# A nanobody against a bacterial DUF7352 protein

A phenylalanine on a β-strand marked the middle of the site on this target, a bacterial DUF7352 domain-containing protein. The binder was a nanobody of 118 residues. Every structure and outcome described here came from computation, and none was measured by experiment.

Target sequence: MKVVWKYELNKRGIVFAKMPLGAEILSIQAQNNVPCIWALVDPEAELTDRAFETLATGEKVEDDNRRKYIGTYQMYGGEFVFHCFELLKK

Starting nanobody: EVQLVESGGGLVQPGGSLRLSCTASGMSSNNYNMGWYRQAPGNQRELAATISSSGWTDYADSVKGRFTISRDKNTVYLQMNSLKPEDTAVYYCHLNSILPNRRASDYWGQGTQVTVSS

In silico complex, binder last:
Amino acid sequence: MKVVWKYELNKRGIVFAKMPLGAEILSIQAQNNVPCIWALVDPEAELTDRAFETLATGEKVEDDNRRKYIGTYQMYGGEFVFHCFELLKK
Amino acid sequence: EVQLVESGGGLVQPGGSLRLSCTASGMSSNNYNMGWYRQAPGNQRELAATISSSGWTDYADSVKGRFTISRDKNTVYLQMNSLKPEDTAVYYCHLNSILPNRRASDYWGQGTQVTVSS
Repeated sequence: MKVVWKYELNKRGIVFAKMPLGAEILSIQAQNNVPCIWALVDPEAELTDRAFETLATGEKVEDDNRRKYIGTYQMYGGEFVFHCFELLKK
Repeated sequence: EVQLVESGGGLVQPGGSLRLSCTASGMSSNNYNMGWYRQAPGNQRELAATISSSGWTDYADSVKGRFTISRDKNTVYLQMNSLKPEDTAVYYCHLNSILPNRRASDYWGQGTQVTVSS
């Protein structure tokens, strides 16, 4: 059985979230100016760390093949635009 | 209630070393990240180092190669080597968790002063 879970991200830069093993990242959006990731998960699977990096438009992105693009979202009516990547371990 | 108890700050000469420690209590699990932020007078609080529950680390560019973060369960350590006057700041232990379907949690220690001066 799979369900959609929400993860509130509370800061820019690199953050770590505990997700069930095999979680599929569906989207990132701002909900009431809180950046949130929604993931399709098996709630019975063991939790593991997933890492996400949030960058503003124009910020440097390391070219080390460790980043998978998740999505772009706007905050405060479009005043700020951020891009989220999943950071792969290694 | 979550508590963070810091120790290890002090006065040290340039080139010296200090080791900070912080022990967390009141958490129901080990599913949290710990780290150190620092704030010099007149500056914003900035990340120095962070470590996840599985040992994944990240460092500010200004401390890479000089600082090492490590963790033993609910205690986090920051080994600070080759200290410079620019490292003078209040160092805050930080605990953060991002768990499903919950607000992100965010806790701070009282801060410990590190002063690097001749």

Numbering runs sequentially along each chain and follows no antibody scheme. In the starting model, that phenylalanine, target Phe16, met all three CDR loops. CDR2 also reached target Asp49 and Leu87 to Lys89, while CDR3 touched residues from target Trp5 to Lys18. Every mutation was made in the binder, on the best design so far, which I call the template.

## 1. Asp58 to Phe

With Asp58 changed to Phe, the binder was predicted to rank above the starting design, and this mutant became the template. The CDR2 aspartate had only grazed target Ile14, whereas the ring lay against target Ile14, Phe16, Ala51 and Leu87. Binder Trp56 also picked up target Arg50. The gain probably came from covering a hydrophobic patch that had little to offer a carboxylate.

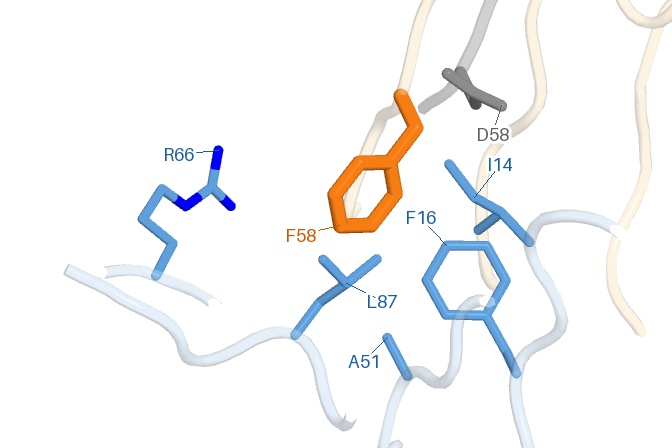
Asp58 to Phe, with the old side chain in gray, the new one in orange, and target Ile14, Phe16, Ala51 and Leu87 in blue. Here and below, any dashes link polar atoms that lie close in one sampled model; the text goes by what most predictions agree on, which may be fewer bonds.

## 2. Thr50 to Ser and Ile51 to Thr

Given Thr50 to Ser and Ile51 to Thr together, the binder was expected to bind worse, so the template stood. In CDR2, Thr50 had rested on target Phe16, which serine scarcely reached, while position 51 was marginal either way. The missing methyl at 50 may explain the loss, but the two mutations were not separated.

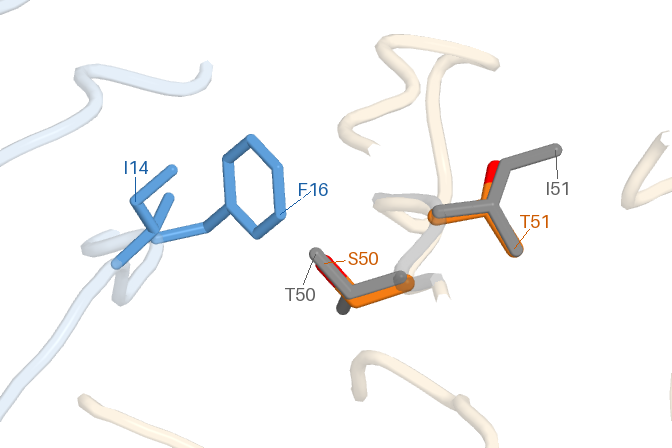
Thr50 to Ser and Ile51 to Thr, near target Ile14 and Phe16.

## 3. Arg103 to Gln

On changing Arg103 to Gln, the target was predicted to be held about as tightly, and arginine stayed. Both side chains merely brushed target Glu8. The CDR3 arginine had formed no salt bridge there, so its charge apparently contributed little.

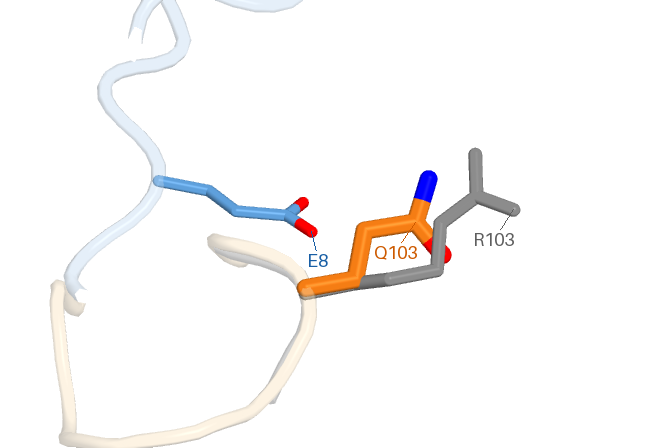
Arg103 to Gln, beside target Glu8.

## 4. Asp106 to Glu

When Asp106 became Glu, the binder was computed to bind better, and the mutation was carried forward. This CDR3 aspartate had paired with target Lys11 in the starting model, but in the template it hardly touched that lysine or target Asn10. Glutamate restored the salt bridge, presumably because an extra methylene brought the charge within easier reach.

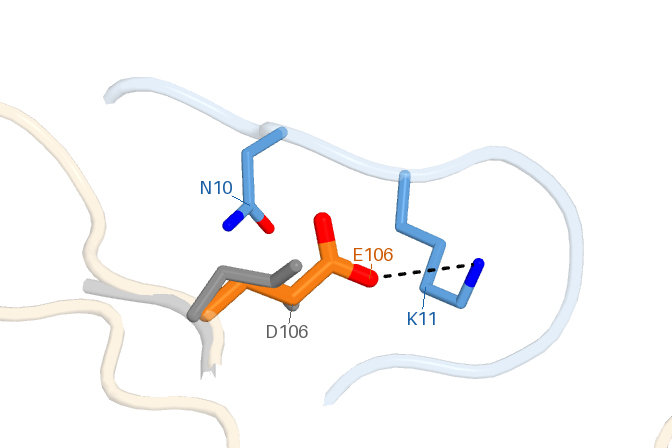
Asp106 to Glu, with target Asn10 and Lys11.

## 5. Ser53 to Asp

With Ser53 mutated to Asp, the binder ranked above the template in predicted binding and replaced it. A hydrogen bond from this CDR2 position to target Lys18 became a salt bridge. Better engagement of the lysine seems to have outweighed two costs: the new carboxylate sat near the like charge of target Asp49, and binder Ser54 lost its backbone hydrogen bond to that residue.

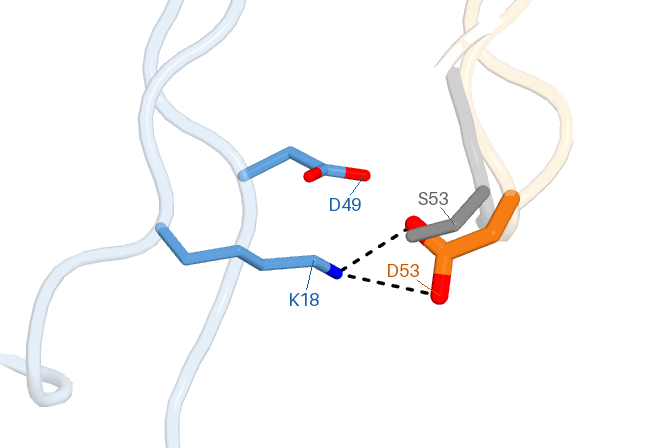
Ser53 to Asp, with target Lys18 and Asp49.

## 6. Ile98 to Gln

Given Ile98 to Gln, the binder was expected to bind far worse, and the mutant was dropped. This CDR3 isoleucine had nestled among target Tyr7, Leu9, Val15 and Ala17, its backbone hydrogen-bonded to that of target Lys18. Glutamine touched target Val15, Phe16 and Ala17 but gave up the rest. Despite some new contacts elsewhere, binder Asn96 and Leu99 also lost their partners. A polar amide was probably a poor fit for so hydrophobic a seat.

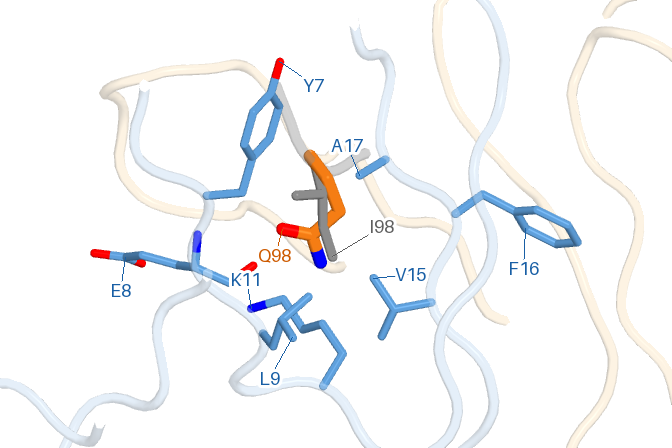
Ile98 to Gln, among target Tyr7, Leu9, Val15, Phe16 and Ala17.

## 7. Asp53 to Gln

On changing Asp53 to Gln, the modelled hold on the target was about the same, so the template kept aspartate. Glutamine traded the salt bridge for a hydrogen bond and packing against target Lys18. It also removed the like charge beside target Asp49, to which binder Ser54 regained its backbone bond. These effects plausibly cancelled, and a negative charge here appeared dispensable.

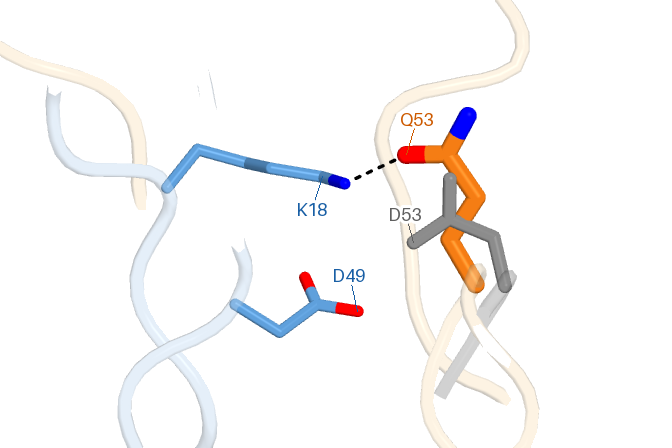
Asp53 to Gln, with target Lys18 and Asp49.

## 8. Asn31 to Leu and Ala104 to Pro

When Asn31 to Leu and Ala104 to Pro were made together, predicted binding improved, and both entered the template. In CDR1, leucine lay against target Lys18 as asparagine had. In CDR3, proline kept alanine's contact with target Asn10 and added target Glu8. Leucine may suit the lysine's aliphatic stem, and proline may stiffen the loop, but neither can be credited alone.

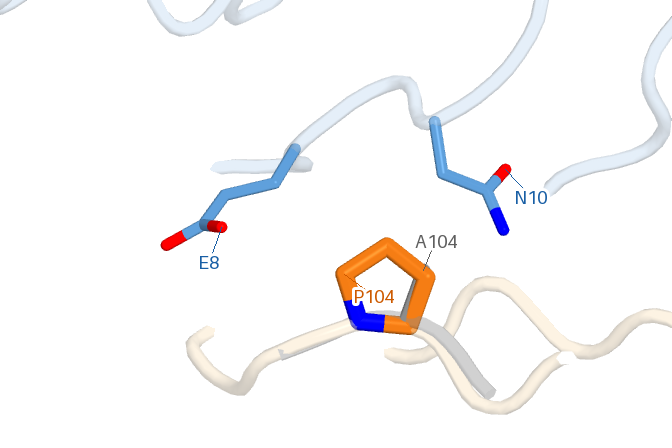
Ala104 to Pro, beside target Glu8 and Asn10.

## 9. Asn101 to Ser

With Asn101 changed to Ser, the binder was predicted to rank far below the template, which was retained. The main-chain hydrogen bond between this CDR3 residue and target Lys6 survived. Lost were the side chain's own bond to that lysine's backbone and its packing against target Trp5. Serine, though also polar, was probably too short for either job.

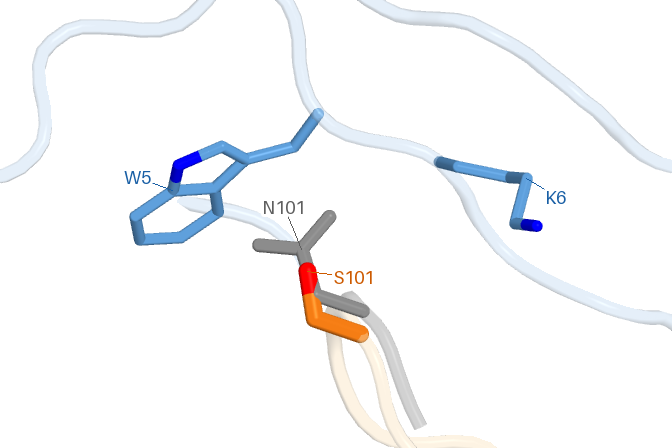
Asn101 to Ser, with target Trp5 and Lys6.

## 10. Phe58 to Met

Given Phe58 to Met, the binder was expected to bind much as before, and phenylalanine stayed. Methionine still covered target Ile14, Phe16 and Leu87 but missed Ala51, while binder Leu47 gained a contact with target Ile14. This patch seemed to need hydrophobic bulk more than an aromatic ring.

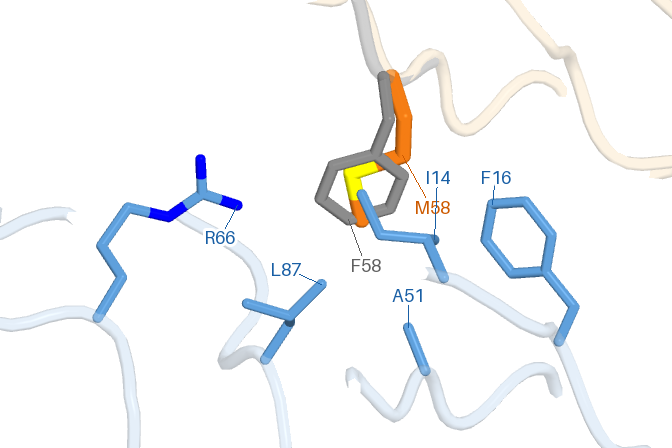
Phe58 to Met, with target Ile14, Phe16, Ala51 and Leu87.

## 11. Ser52 to Asn and Asp53 to Ala

On combining Ser52 to Asn with Asp53 to Ala, the target was predicted to be held about equally tightly, and neither mutation was kept. Asparagine preserved serine's contact with target Phe16 and its hydrogen bond to target Asp49, adding packing on the latter. Alanine had no stable partner, so both the salt bridge to target Lys18 and the charge beside Asp49 vanished. Binder Ser54 also let go of target Asp49, and binder Trp56 of target Leu88. Gains and losses may simply have balanced.

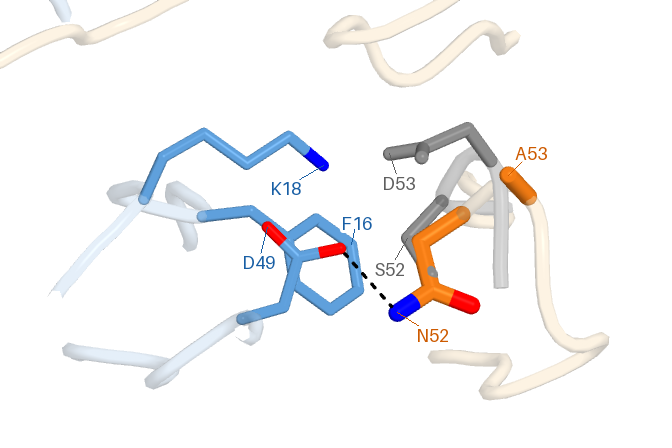
Ser52 to Asn and Asp53 to Ala, with target Phe16, Lys18 and Asp49.

## 12. Ser52 to Trp

When Ser52 became Trp, the binder was computed to bind far worse, and serine remained. The indole still touched target Phe16 and reached target Ala51 and Lys89, but serine's hydrogen bond to target Asp49 was gone. Binder Ser54 lost its bond to that aspartate too, although binder Asn33 and Asp53 formed new ones. Binder Trp56 came off target Phe16 and Asp49, which suggests that a second large ring crowded CDR2.

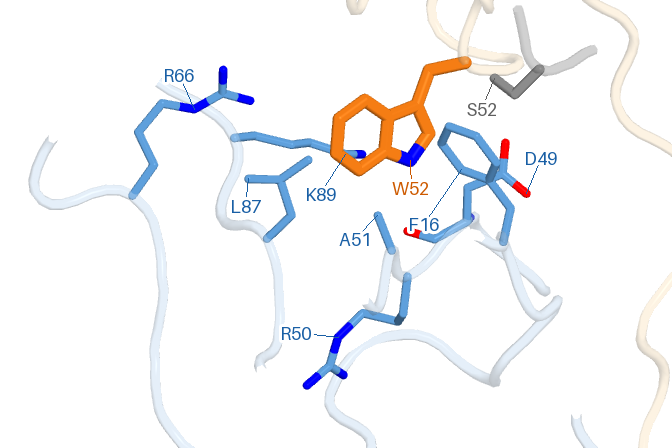
Ser52 to Trp, with target Phe16, Asp49, Ala51 and Lys89.

## 13. Ile98 to Thr

With Ile98 mutated to Thr, the binder fell far below the template in predicted binding and was set aside. Threonine kept the backbone bond to target Lys18 and the contacts with target Val15 and Ala17, but no longer reached target Tyr7 or Leu9. Binder Asn96 again lost its hydrogen bond to target Asn10. Sharing isoleucine's β-branch apparently could not make up for being smaller and more polar.

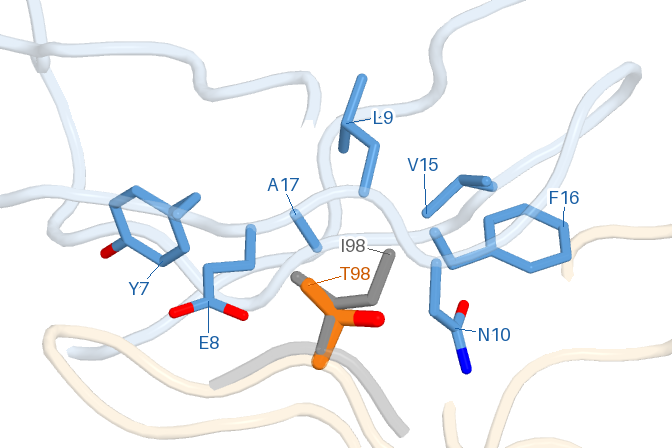
Ile98 to Thr, among target Tyr7, Leu9, Asn10, Val15 and Ala17.

## 14. Trp56 to Tyr

Given Trp56 to Tyr, the binder was expected to bind worse, so tryptophan stayed. This CDR2 indole had spread across target Phe16, Asp49 to Ala51, and Leu87 to Lys89. Tyrosine packed only against target Phe16, Ala51 and Lys89, and binder Phe58 slipped off the first two. A new hydrogen bond to the backbone of target Leu87 and added packing elsewhere seemingly failed to repay the lost coverage.

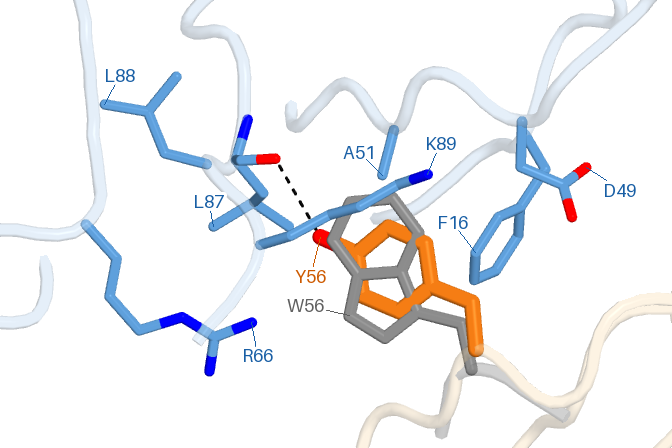
Trp56 to Tyr, with target Phe16, Asp49, Ala51, Leu87, Leu88 and Lys89.

## 15. Leu99 to Tyr

On changing Leu99 to Tyr, the modelled hold on the target was far weaker, and the template was unchanged. The CDR3 leucine had leaned on target Lys18, whereas tyrosine left it and only skimmed target Lys6 and Tyr7. The ring may not have fitted leucine's place, though the contacts alone hardly explain so large a drop.

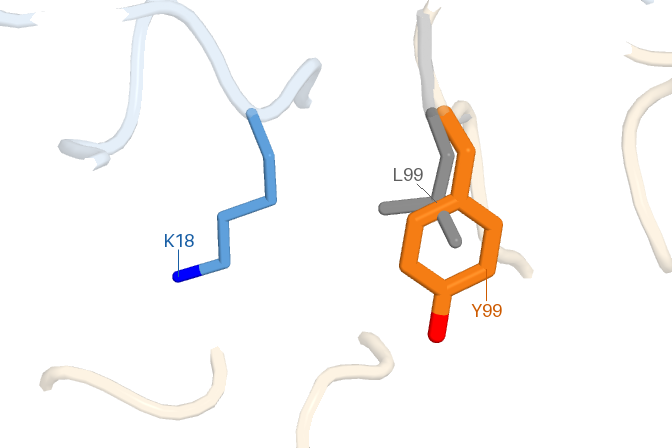
Leu99 to Tyr, with target Lys18.

## 16. Ile98 to Val and Leu99 to Ile

When Ile98 to Val and Leu99 to Ile were made together, predicted binding was far worse, and both were discarded. Valine lost target Leu9 and the backbone bond to target Lys18, while Ile99 left that lysine for a glancing contact with target Tyr7. Both side chains remained hydrophobic, so length and branching probably mattered, although the loss cannot be assigned to either alone.

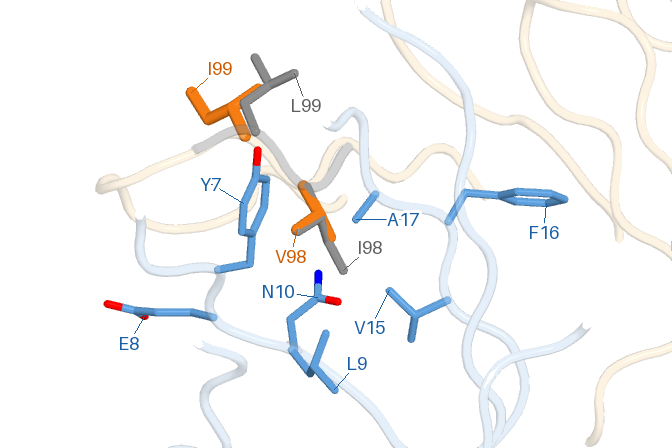
Ile98 to Val and Leu99 to Ile, with target Tyr7, Leu9, Val15 and Ala17.

## 17. Pro100 to Val

With Pro100 changed to Val, the binder was predicted to rank far below the template, and proline was kept. Its ring had sat against target Trp5 and Tyr7, whereas valine met target Lys18 instead. Changes spread beyond CDR3: binder Leu31 left that lysine, and binder Ser52 lost its hydrogen bond to target Asp49. Proline likely both suited the aromatic surface and fixed the loop's shape.

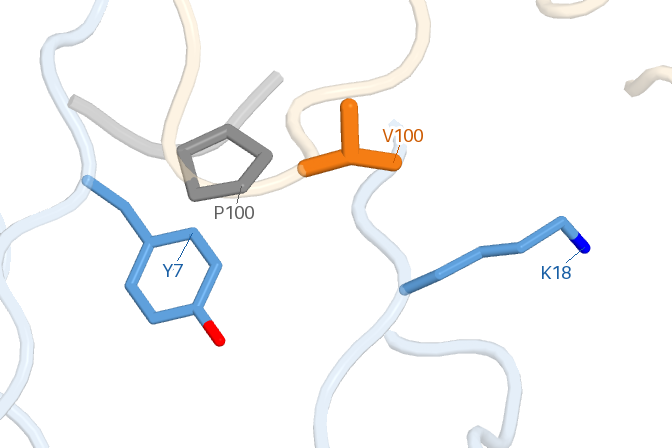
Pro100 to Val, with the old binder laid onto the new pose, near target Tyr7 and Lys18.

## 18. Asn96 to Thr and Ile98 to Val

Given Asn96 to Thr and Ile98 to Val, the binder was expected to bind far worse, and the template stood. In CDR3, threonine lost asparagine's hydrogen bond to target Asn10. Valine kept the backbone bond to target Lys18 this time, but again fell short of target Leu9. Either loss could have mattered, since neither mutation was tried alone.

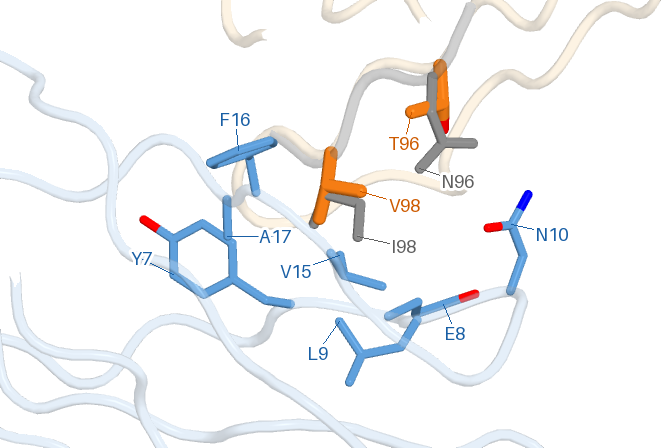
Asn96 to Thr and Ile98 to Val, with target Tyr7, Leu9, Asn10, Val15 and Ala17.

## The final design and what the target wants

The best design was mutant 8, which carried Asn31 to Leu, Ser53 to Asp, Asp58 to Phe, Ala104 to Pro and Asp106 to Glu. It ranked far above the start in predicted binding, and its interface was modelled with confidence.

Final nanobody: EVQLVESGGGLVQPGGSLRLSCTASGMSSNLYNMGWYRQAPGNQRELAATISDSGWTFYADSVKGRFTISRDKNTVYLQMNSLKPEDTAVYYCHLNSILPNRRPSEYWGQGTQVTVSS

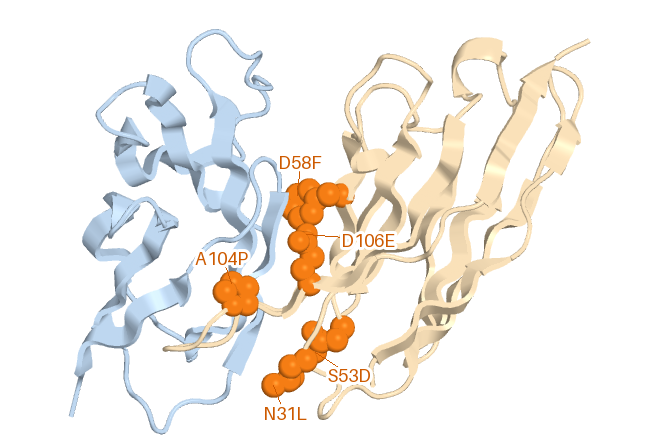
The whole final complex, with the target in pale blue, the binder in pale orange and the side chains that differ from the start as orange spheres.

The predictions favored keeping binder Ile98, Leu99, Pro100 and Asn101, since every mutant that altered this stretch fared far worse. Isoleucine reached target Leu9, leucine lay on target Lys18, proline met target Trp5 and Tyr7, and asparagine bonded to the backbone of target Lys6.

Around target Phe16, they favored tryptophan at binder position 56, a large hydrophobe such as Phe or Met at 58, and a compact residue at 52 able to hydrogen-bond to target Asp49. At the target's lysines, they preferred binder Glu106 opposite Lys11, and Asp or Gln at binder position 53 opposite Lys18, though Ala was tolerated alongside Asn52. Binder Leu31 and Pro104 were favored as a pair.

They argued against a polar residue at binder position 98, a bulky ring at 52 or 99, tyrosine at 56, aspartate at 58, and trimming 50 and 51 together. From 98 to 101, even conservative substitutions looked best avoided.